# Side-chain changes in a minibinder against an Smr/MutS family protein

The binder covered a surface of helices and loops on an Smr/MutS family protein from Oscillospiraceae, where a proline and a phenylalanine lay among charged residues. All structures and effects described here came from computation, and none was measured experimentally.

Target sequence: MAGCQIINIESGRPTVDVARARLNQSLRNAKSAGYTVAKVIHGYGSSGTGGAIKADVQRVLQQKRSAGQIKAYVKGEDFSPFDASARLIVERCPQMARDIDYNRQNHGVTIVLL

Starting binder, 75 residues: VDPILLFYYRRLLRYRRRLRRRGLGSRSDRRLYRMVRRMIEFLEYTFRRNRRLTRFLWRIFRDGYRRFVRRFRNQ

Predicted structure:
Amino acid sequence: MAGCQIINIESGRPTVDVARARLNQSLRNAKSAGYTVAKVIHGYGSSGTGGAIKADVQRVLQQKRSAGQIKAYVKGEDFSPFDASARLIVERCPQMARDIDYNRQNHGVTIVLL
Amino acid sequence: VDPILLFYYRRLLRYRRRLRRRGLGSRSDRRLYRMVRRMIEFLEYTFRRNRRLTRFLWRIFRDGYRRFVRRFRNQ
Repeated sequence: MAGCQIINIESGRPTVDVARARLNQSLRNAKSAGYTVAKVIHGYGSSGTGGAIKADVQRVLQQKRSAGQIKAYVKGEDFSPFDASARLIVERCPQMARDIDYNRQNHGVTIVLL
Repeated sequence: VDPILLFYYRRLLRYRRRLRRRGLGSRSDRRLYRMVRRMIEFLEYTFRRNRRLTRFLWRIFRDGYRRFVRRFRNQ
């Protein structure tokens, strides 16, 4: 099955609540479709609600990891060989080592191991 | 274990000890501590997996090490 699903939750400048609903639904869909990894595009501080959306994504993903619904996640700025979650992600989905965001400190994305 | 990696590992452990002795009170020292800890963890991961570093991973590690040493010396 395909390795990485791109999930854009910031498109159209949604409220945090709308972005959260998109995140939850898209992660369910990606997992059901058999993807190993999801790349969540949420933006960060310089766009309207971008910082608030990013913060909420981190909170939600932490809860999902604790509940066993996802295996790991890592912020785009930490997505490098020096991060333990990033190493697990690349171990499970080797194509992610060639991903355009790998080792690029992209603050606007979070990588999720499903 | 690769002697070159072991050389860097020992130096990083020494740097970590020196940063701990400073007390980690400043934001700069805490940033340096995070950097050195992440490199140590990377090497320990490599040792546990008995993996050779590719040229790509060597470049990333070397660049990270050089950035750390530069910042450490500028403190």

Each variant was made from, and compared with, the best design up to that point, termed the baseline.

## 1. p.Phe61Asp

The change p.Phe61Asp was computed to be strongly unfavorable. In binder helix 3, Phe61 had rested against target Phe82; with aspartate, no reliable binding mode emerged. A small charged group was presumably a poor partner for that aromatic ring.

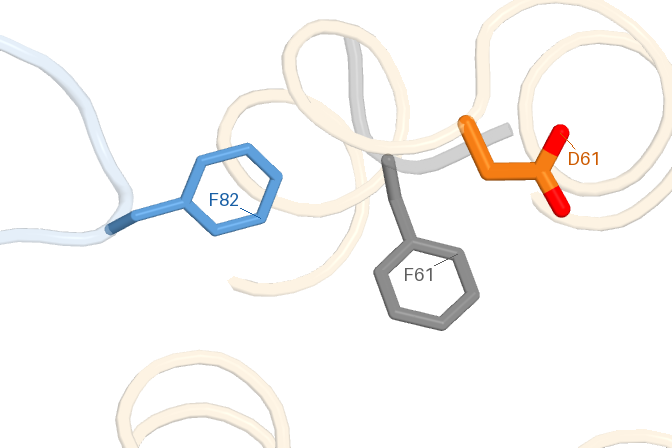
The change p.Phe61Asp laid onto the baseline pose near target Phe82, with the old side chain gray, the new one orange and target residues blue. Here and below, any dashes link polar atoms that lie close in one sampled model; some don't hold up in repeat predictions, and the text doesn't count them.

## 2. p.Phe42Gln/p.Phe56Asn

Predicted affinity fell sharply with p.Phe42Gln/p.Phe56Asn. Binder Phe42, in helix 2, had covered target Pro81 and Phe82, while Phe56, in helix 3, had met target Tyr102. With both rings replaced by polar amides, the binder's placement became uncertain, and neither change could be blamed individually.

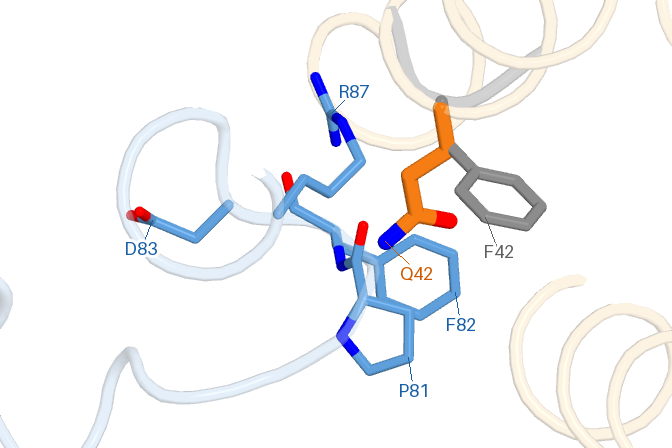
The change p.Phe42Gln laid onto the baseline pose near target Pro81, Phe82, Asp83 and Arg87.

## 3. p.Phe7Arg

With p.Phe7Arg, predicted affinity rose, and the variant became the baseline. Neither residue at this helix 1 position made sustained contact with the target. Elsewhere, binder Tyr45 gained packing against target Glu91, but the contacts did not reveal how the change brought this about.

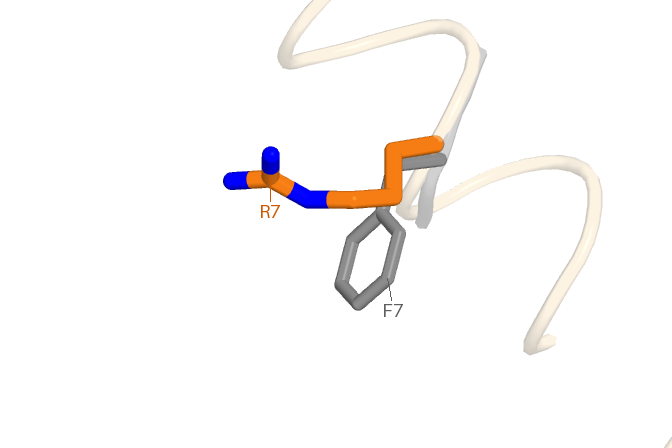
The change p.Phe7Arg, with no target residue near enough to draw.

## 4. p.Phe61Tyr

The change p.Phe61Tyr lowered predicted affinity greatly. Although tyrosine retained the ring that had met target Phe82, the complex could no longer be modelled reliably. The site apparently had little tolerance for the bulk or polarity of an added hydroxyl.

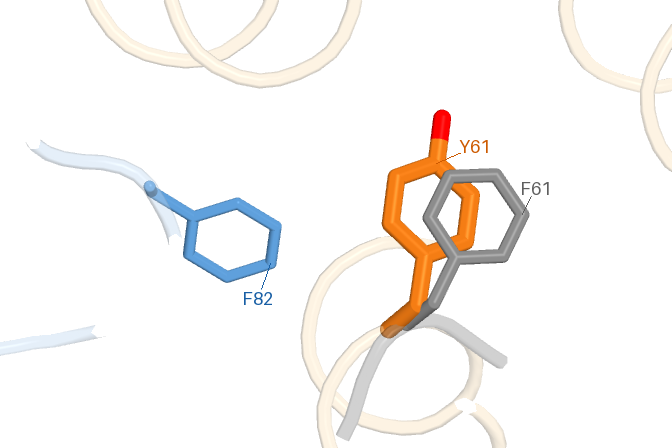
The change p.Phe61Tyr beside target Phe82.

## 5. p.Arg49Gly

Computation rated p.Arg49Gly unfavorable. Arg49, in binder helix 2, had formed a salt bridge with target Glu91, whereas glycine held no lasting contact. Loss of the charge pair was the likely cause, perhaps compounded by glycine's low helix propensity.

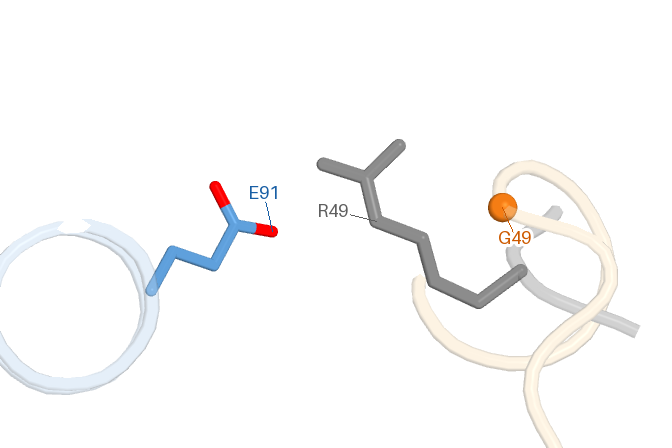
The change p.Arg49Gly beside target Glu91.

## 6. p.Phe42Val

For p.Phe42Val, the fall in predicted affinity was large, and no dependable pose remained. Valine was still hydrophobic, but probably too short to span target Pro81 and Phe82 as the binder's phenylalanine had.

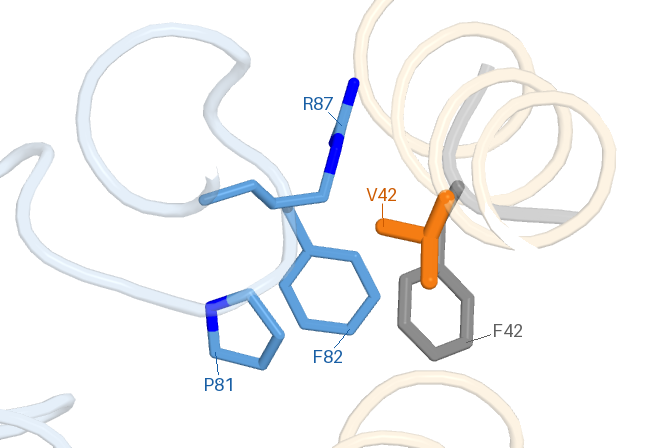
The change p.Phe42Val near target Pro81, Phe82 and Arg87.

## 7. p.Ile60Ala

The change p.Ile60Ala was computed to be highly unfavorable. From binder helix 3, Ile60 had touched target Pro81, Phe82 and Asn103. Alanine left the binding mode unresolved, suggesting that these loop residues needed the shape of the branched side chain against them.

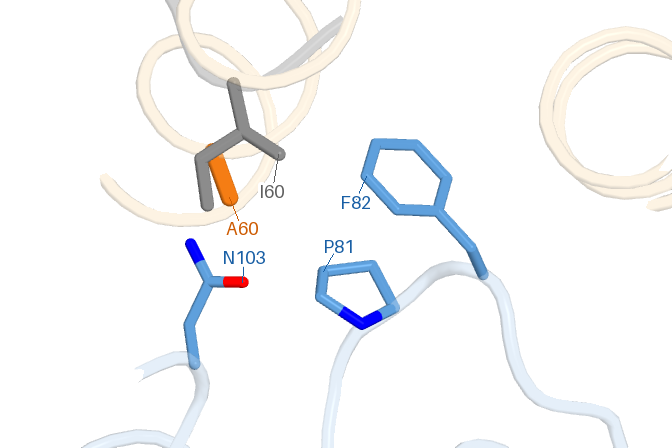
The change p.Ile60Ala near target Pro81, Phe82 and Asn103.

## 8. p.Tyr45Phe

Predicted affinity declined with p.Tyr45Phe. In the baseline, Tyr45 of binder helix 2 lay against target Arg87 and Glu91 and was hydrogen-bonded to the latter. Phenylalanine kept only the Arg87 contact, implying that the hydroxyl secured the link to the carboxylate.

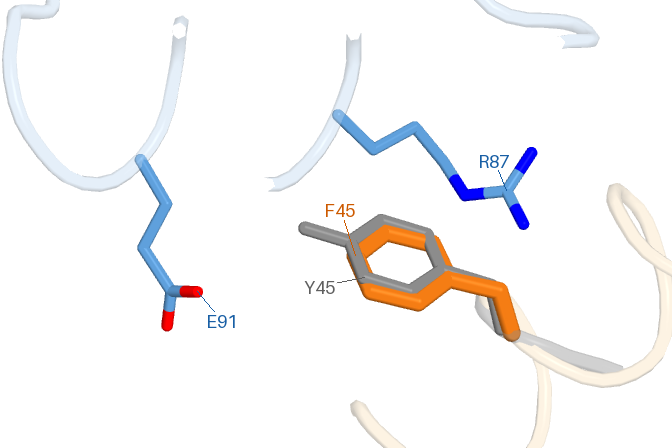
The change p.Tyr45Phe beside target Arg87 and Glu91.

## 9. p.Arg38Trp/p.Phe61Leu

The pair p.Arg38Trp/p.Phe61Leu was strongly unfavorable by computation and gave no trustworthy pose. Both original residues had contacted target Phe82, and Arg38, in binder helix 2, had also paired with target Asp83. Crowding by tryptophan or poorer coverage by leucine could have been responsible; the two were not separated.

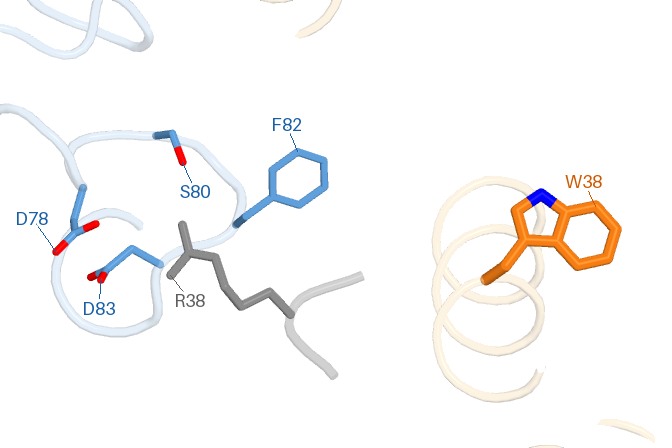
The change p.Arg38Trp laid onto the baseline pose near target Asp78, Ser80, Phe82 and Asp83.

## 10. p.Phe56Gln

With p.Phe56Gln, predicted affinity rose markedly, and this variant became the baseline. The binder exchanged ring packing against target Tyr102 for a hydrogen bond to the backbone of target Ala97. Glutamine's long, flexible amide seemed to suit this spot better. The ring was thus dispensable, casting suspicion on p.Phe42Gln in variant 2, although the shorter asparagine was never tested alone.

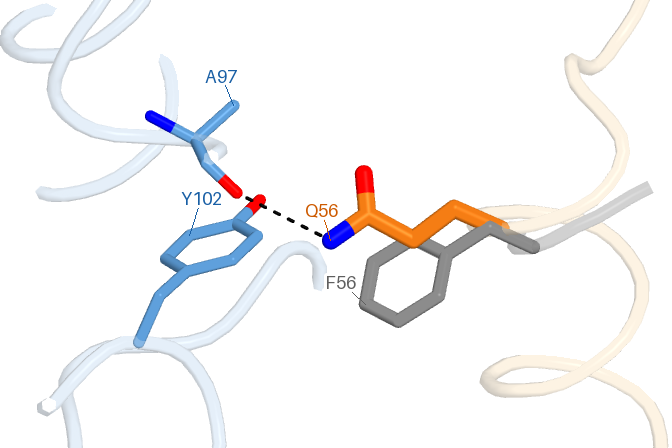
The change p.Phe56Gln near target Ala97 and Tyr102.

## 11. p.Arg34His/p.Ile60Met

A steep fall in predicted affinity followed p.Arg34His/p.Ile60Met. Arg34, in binder helix 2, had formed a salt bridge with target Asp78, and Ile60 had met the target's loops. The variant could not be placed with confidence. Shorter, largely neutral histidine or unbranched methionine might each have contributed.

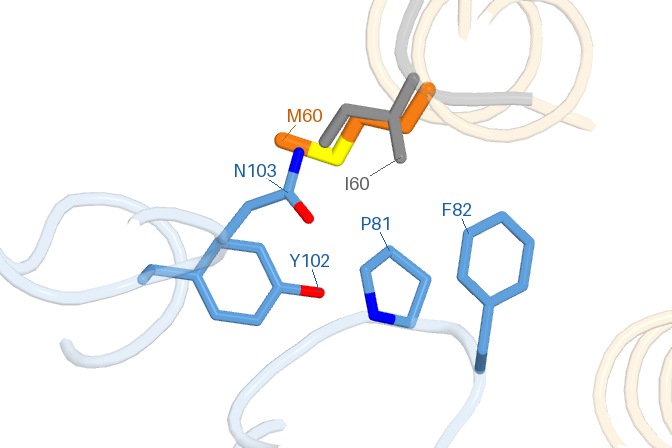
The change p.Ile60Met from this pair, near target Pro81, Phe82, Tyr102 and Asn103.

## 12. p.Arg27Ala

The change p.Arg27Ala left predicted affinity essentially unaltered and was not retained. Neither side chain at this helix 2 position engaged the target consistently, so the charge appeared dispensable.

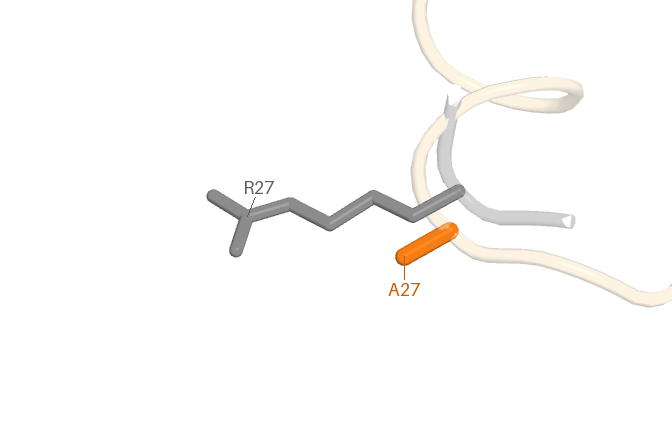
The change p.Arg27Ala, with no target residue near enough to draw.

## 13. p.Arg38Asp

Computation found p.Arg38Asp roughly neutral, and the baseline stood. Here binder Arg38 lay against target Phe82, without its earlier salt bridge, and aspartate only grazed the ring. Tolerance of a charge reversal suggested that the arginine contributed little.

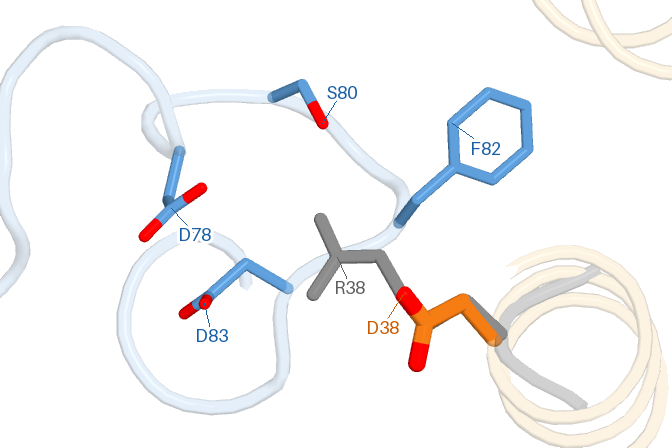
The change p.Arg38Asp near target Asp78, Ser80, Phe82 and Asp83.

## 14. p.Ile60Met

On its own, p.Ile60Met was computed to be very unfavorable. No reliable arrangement replaced isoleucine's contacts with target Pro81, Phe82 and Asn103. This change was enough to account for variant 11, leaving the effect of histidine unknown. Taken with alanine, methionine suggested that shape mattered here beyond hydrophobicity.

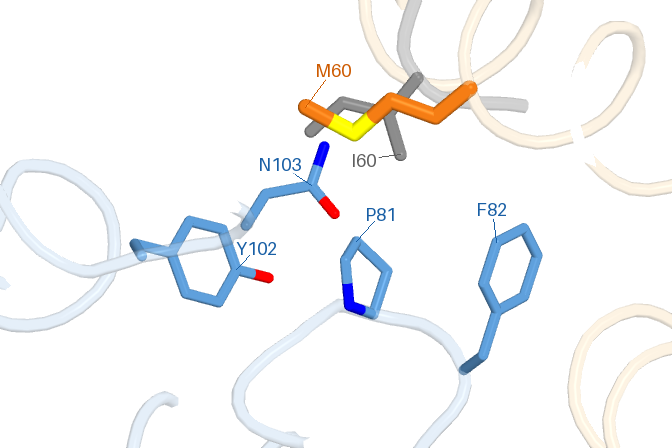
The change p.Ile60Met near target Pro81, Phe82, Tyr102 and Asn103.

## 15. p.Arg34Lys/p.Arg38Gly

The pair p.Arg34Lys/p.Arg38Gly was computed to be favorable and was carried forward. Binder Lys34 preserved the salt bridge to target Asp78, while Gly38 gave up nearly all contact with target Phe82. No new interaction explained the gain, and it could not be assigned to either change.

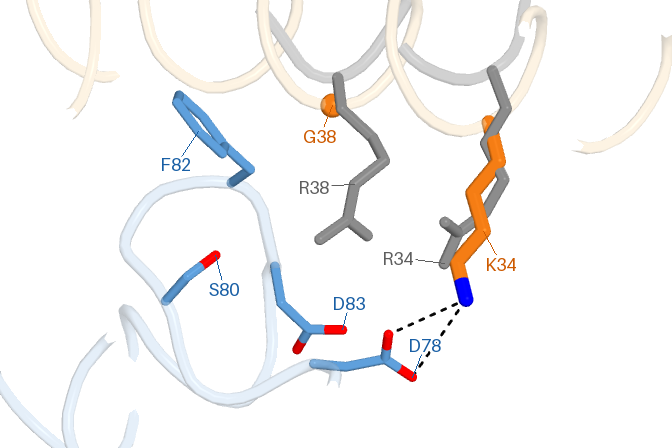
The changes p.Arg34Lys/p.Arg38Gly near target Asp78, Ser80, Phe82 and Asp83.

## 16. p.Phe72Leu

Predicted affinity held about level with p.Phe72Leu, which was not adopted. This helix 3 position had no persistent target contact before or after, consistent with its tolerance of a smaller hydrophobic residue.

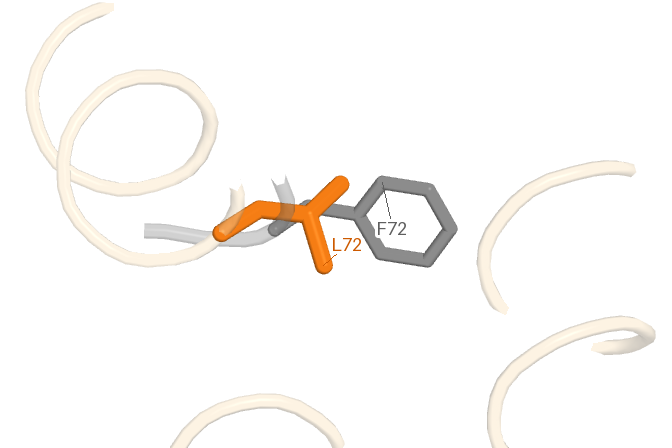
The change p.Phe72Leu, with no target residue near enough to draw.

## 17. p.Thr46Ile/p.Arg55Pro

Together, p.Thr46Ile/p.Arg55Pro had no appreciable computed effect, and the baseline was kept. Neither position, in binder helices 2 and 3 respectively, maintained contact with the target in either design. Proline usually disrupts helices, but was perhaps accommodated because it lay near the start of one.

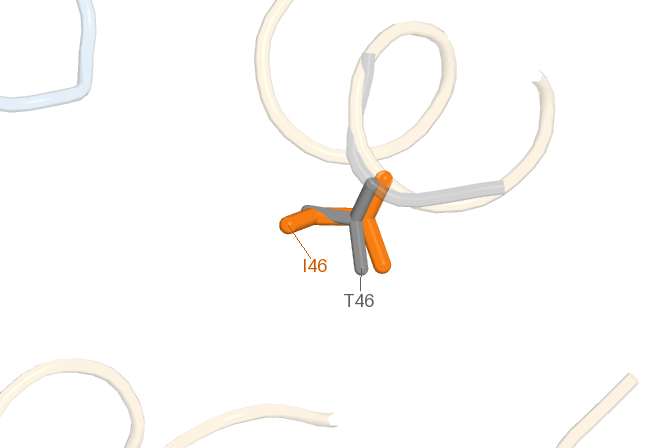
The change p.Thr46Ile, with no target residue near enough to draw.

## 18. p.Glu41Ile/p.Arg49Gly

Predicted affinity dropped substantially with p.Glu41Ile/p.Arg49Gly. Position 41, in binder helix 2, only brushed target Arg87 with either residue. Glycine again removed the salt bridge to target Glu91, and binder Tyr45 also lost its hydrogen bond and packing there. Losing these links probably drove the decline. It exceeded that of variant 5, but the baseline differed, so isoleucine's share remained uncertain.

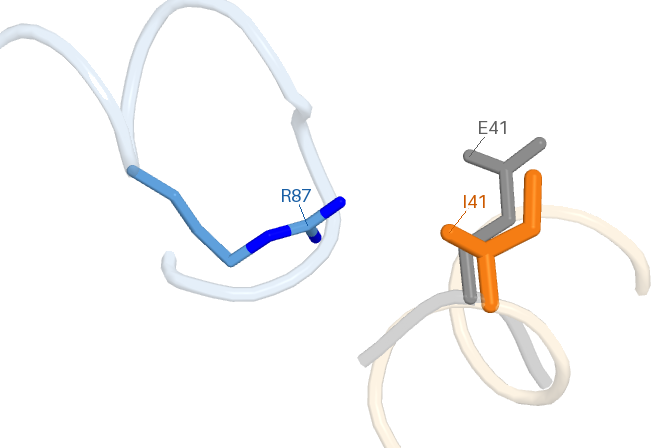
The change p.Glu41Ile beside target Arg87.

## 19. p.Leu57Val

The change p.Leu57Val was computed to be unfavorable. Leu57, in binder helix 3, had rested on target Pro81. Valine, one carbon shorter, did not sustain that contact, presumably for lack of reach.

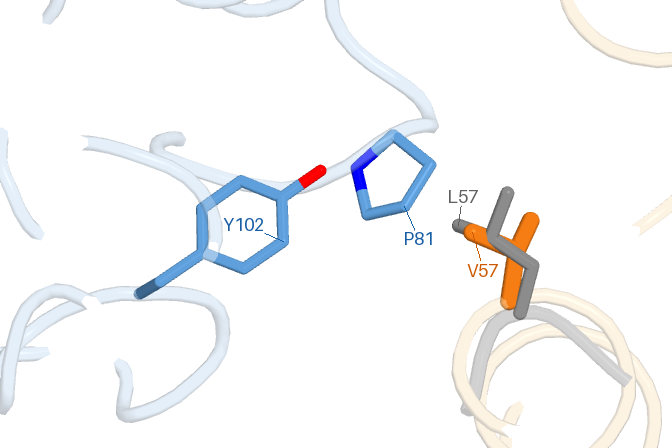
The change p.Leu57Val near target Pro81 and Tyr102.

## What the predictions favored

The best design was variant 15, which carried p.Phe7Arg/p.Arg34Lys/p.Arg38Gly/p.Phe56Gln. Its interface was modelled with confidence, and its predicted affinity was far above that of the starting binder.

Final binder: VDPILLRYYRRLLRYRRRLRRRGLGSRSDRRLYKMVRGMIEFLEYTFRRNRRLTRQLWRIFRDGYRRFVRRFRNQ

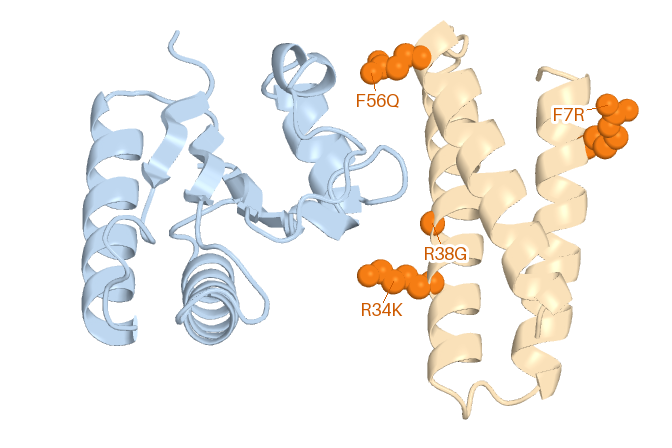
The final complex, with the target pale blue, the binder pale orange and side chains differing from the start as orange spheres.

The predictions favored closely fitted hydrophobic side chains around target Pro81 and Phe82: phenylalanine at binder position 42, leucine at 57 and isoleucine at 60. Binder Met39 also touched Phe82 but was never varied. Phe61 resisted replacement even by tyrosine, although it was not among the final design's steady contacts.

Around this center, the models preferred polar partners. Binder Tyr45 and Arg49 engaged target Glu91, Lys34 paired with target Asp78, and Gln56 bonded to the backbone of target Ala97. Arg7 was favored for reasons the contacts left unclear, while binder positions 27, 38, 46, 55 and 72 appeared more permissive. The changes to avoid, by these predictions, were those that shortened, reshaped or added polarity to the hydrophobic center, or that removed the hydroxyl or positive charge facing target Glu91.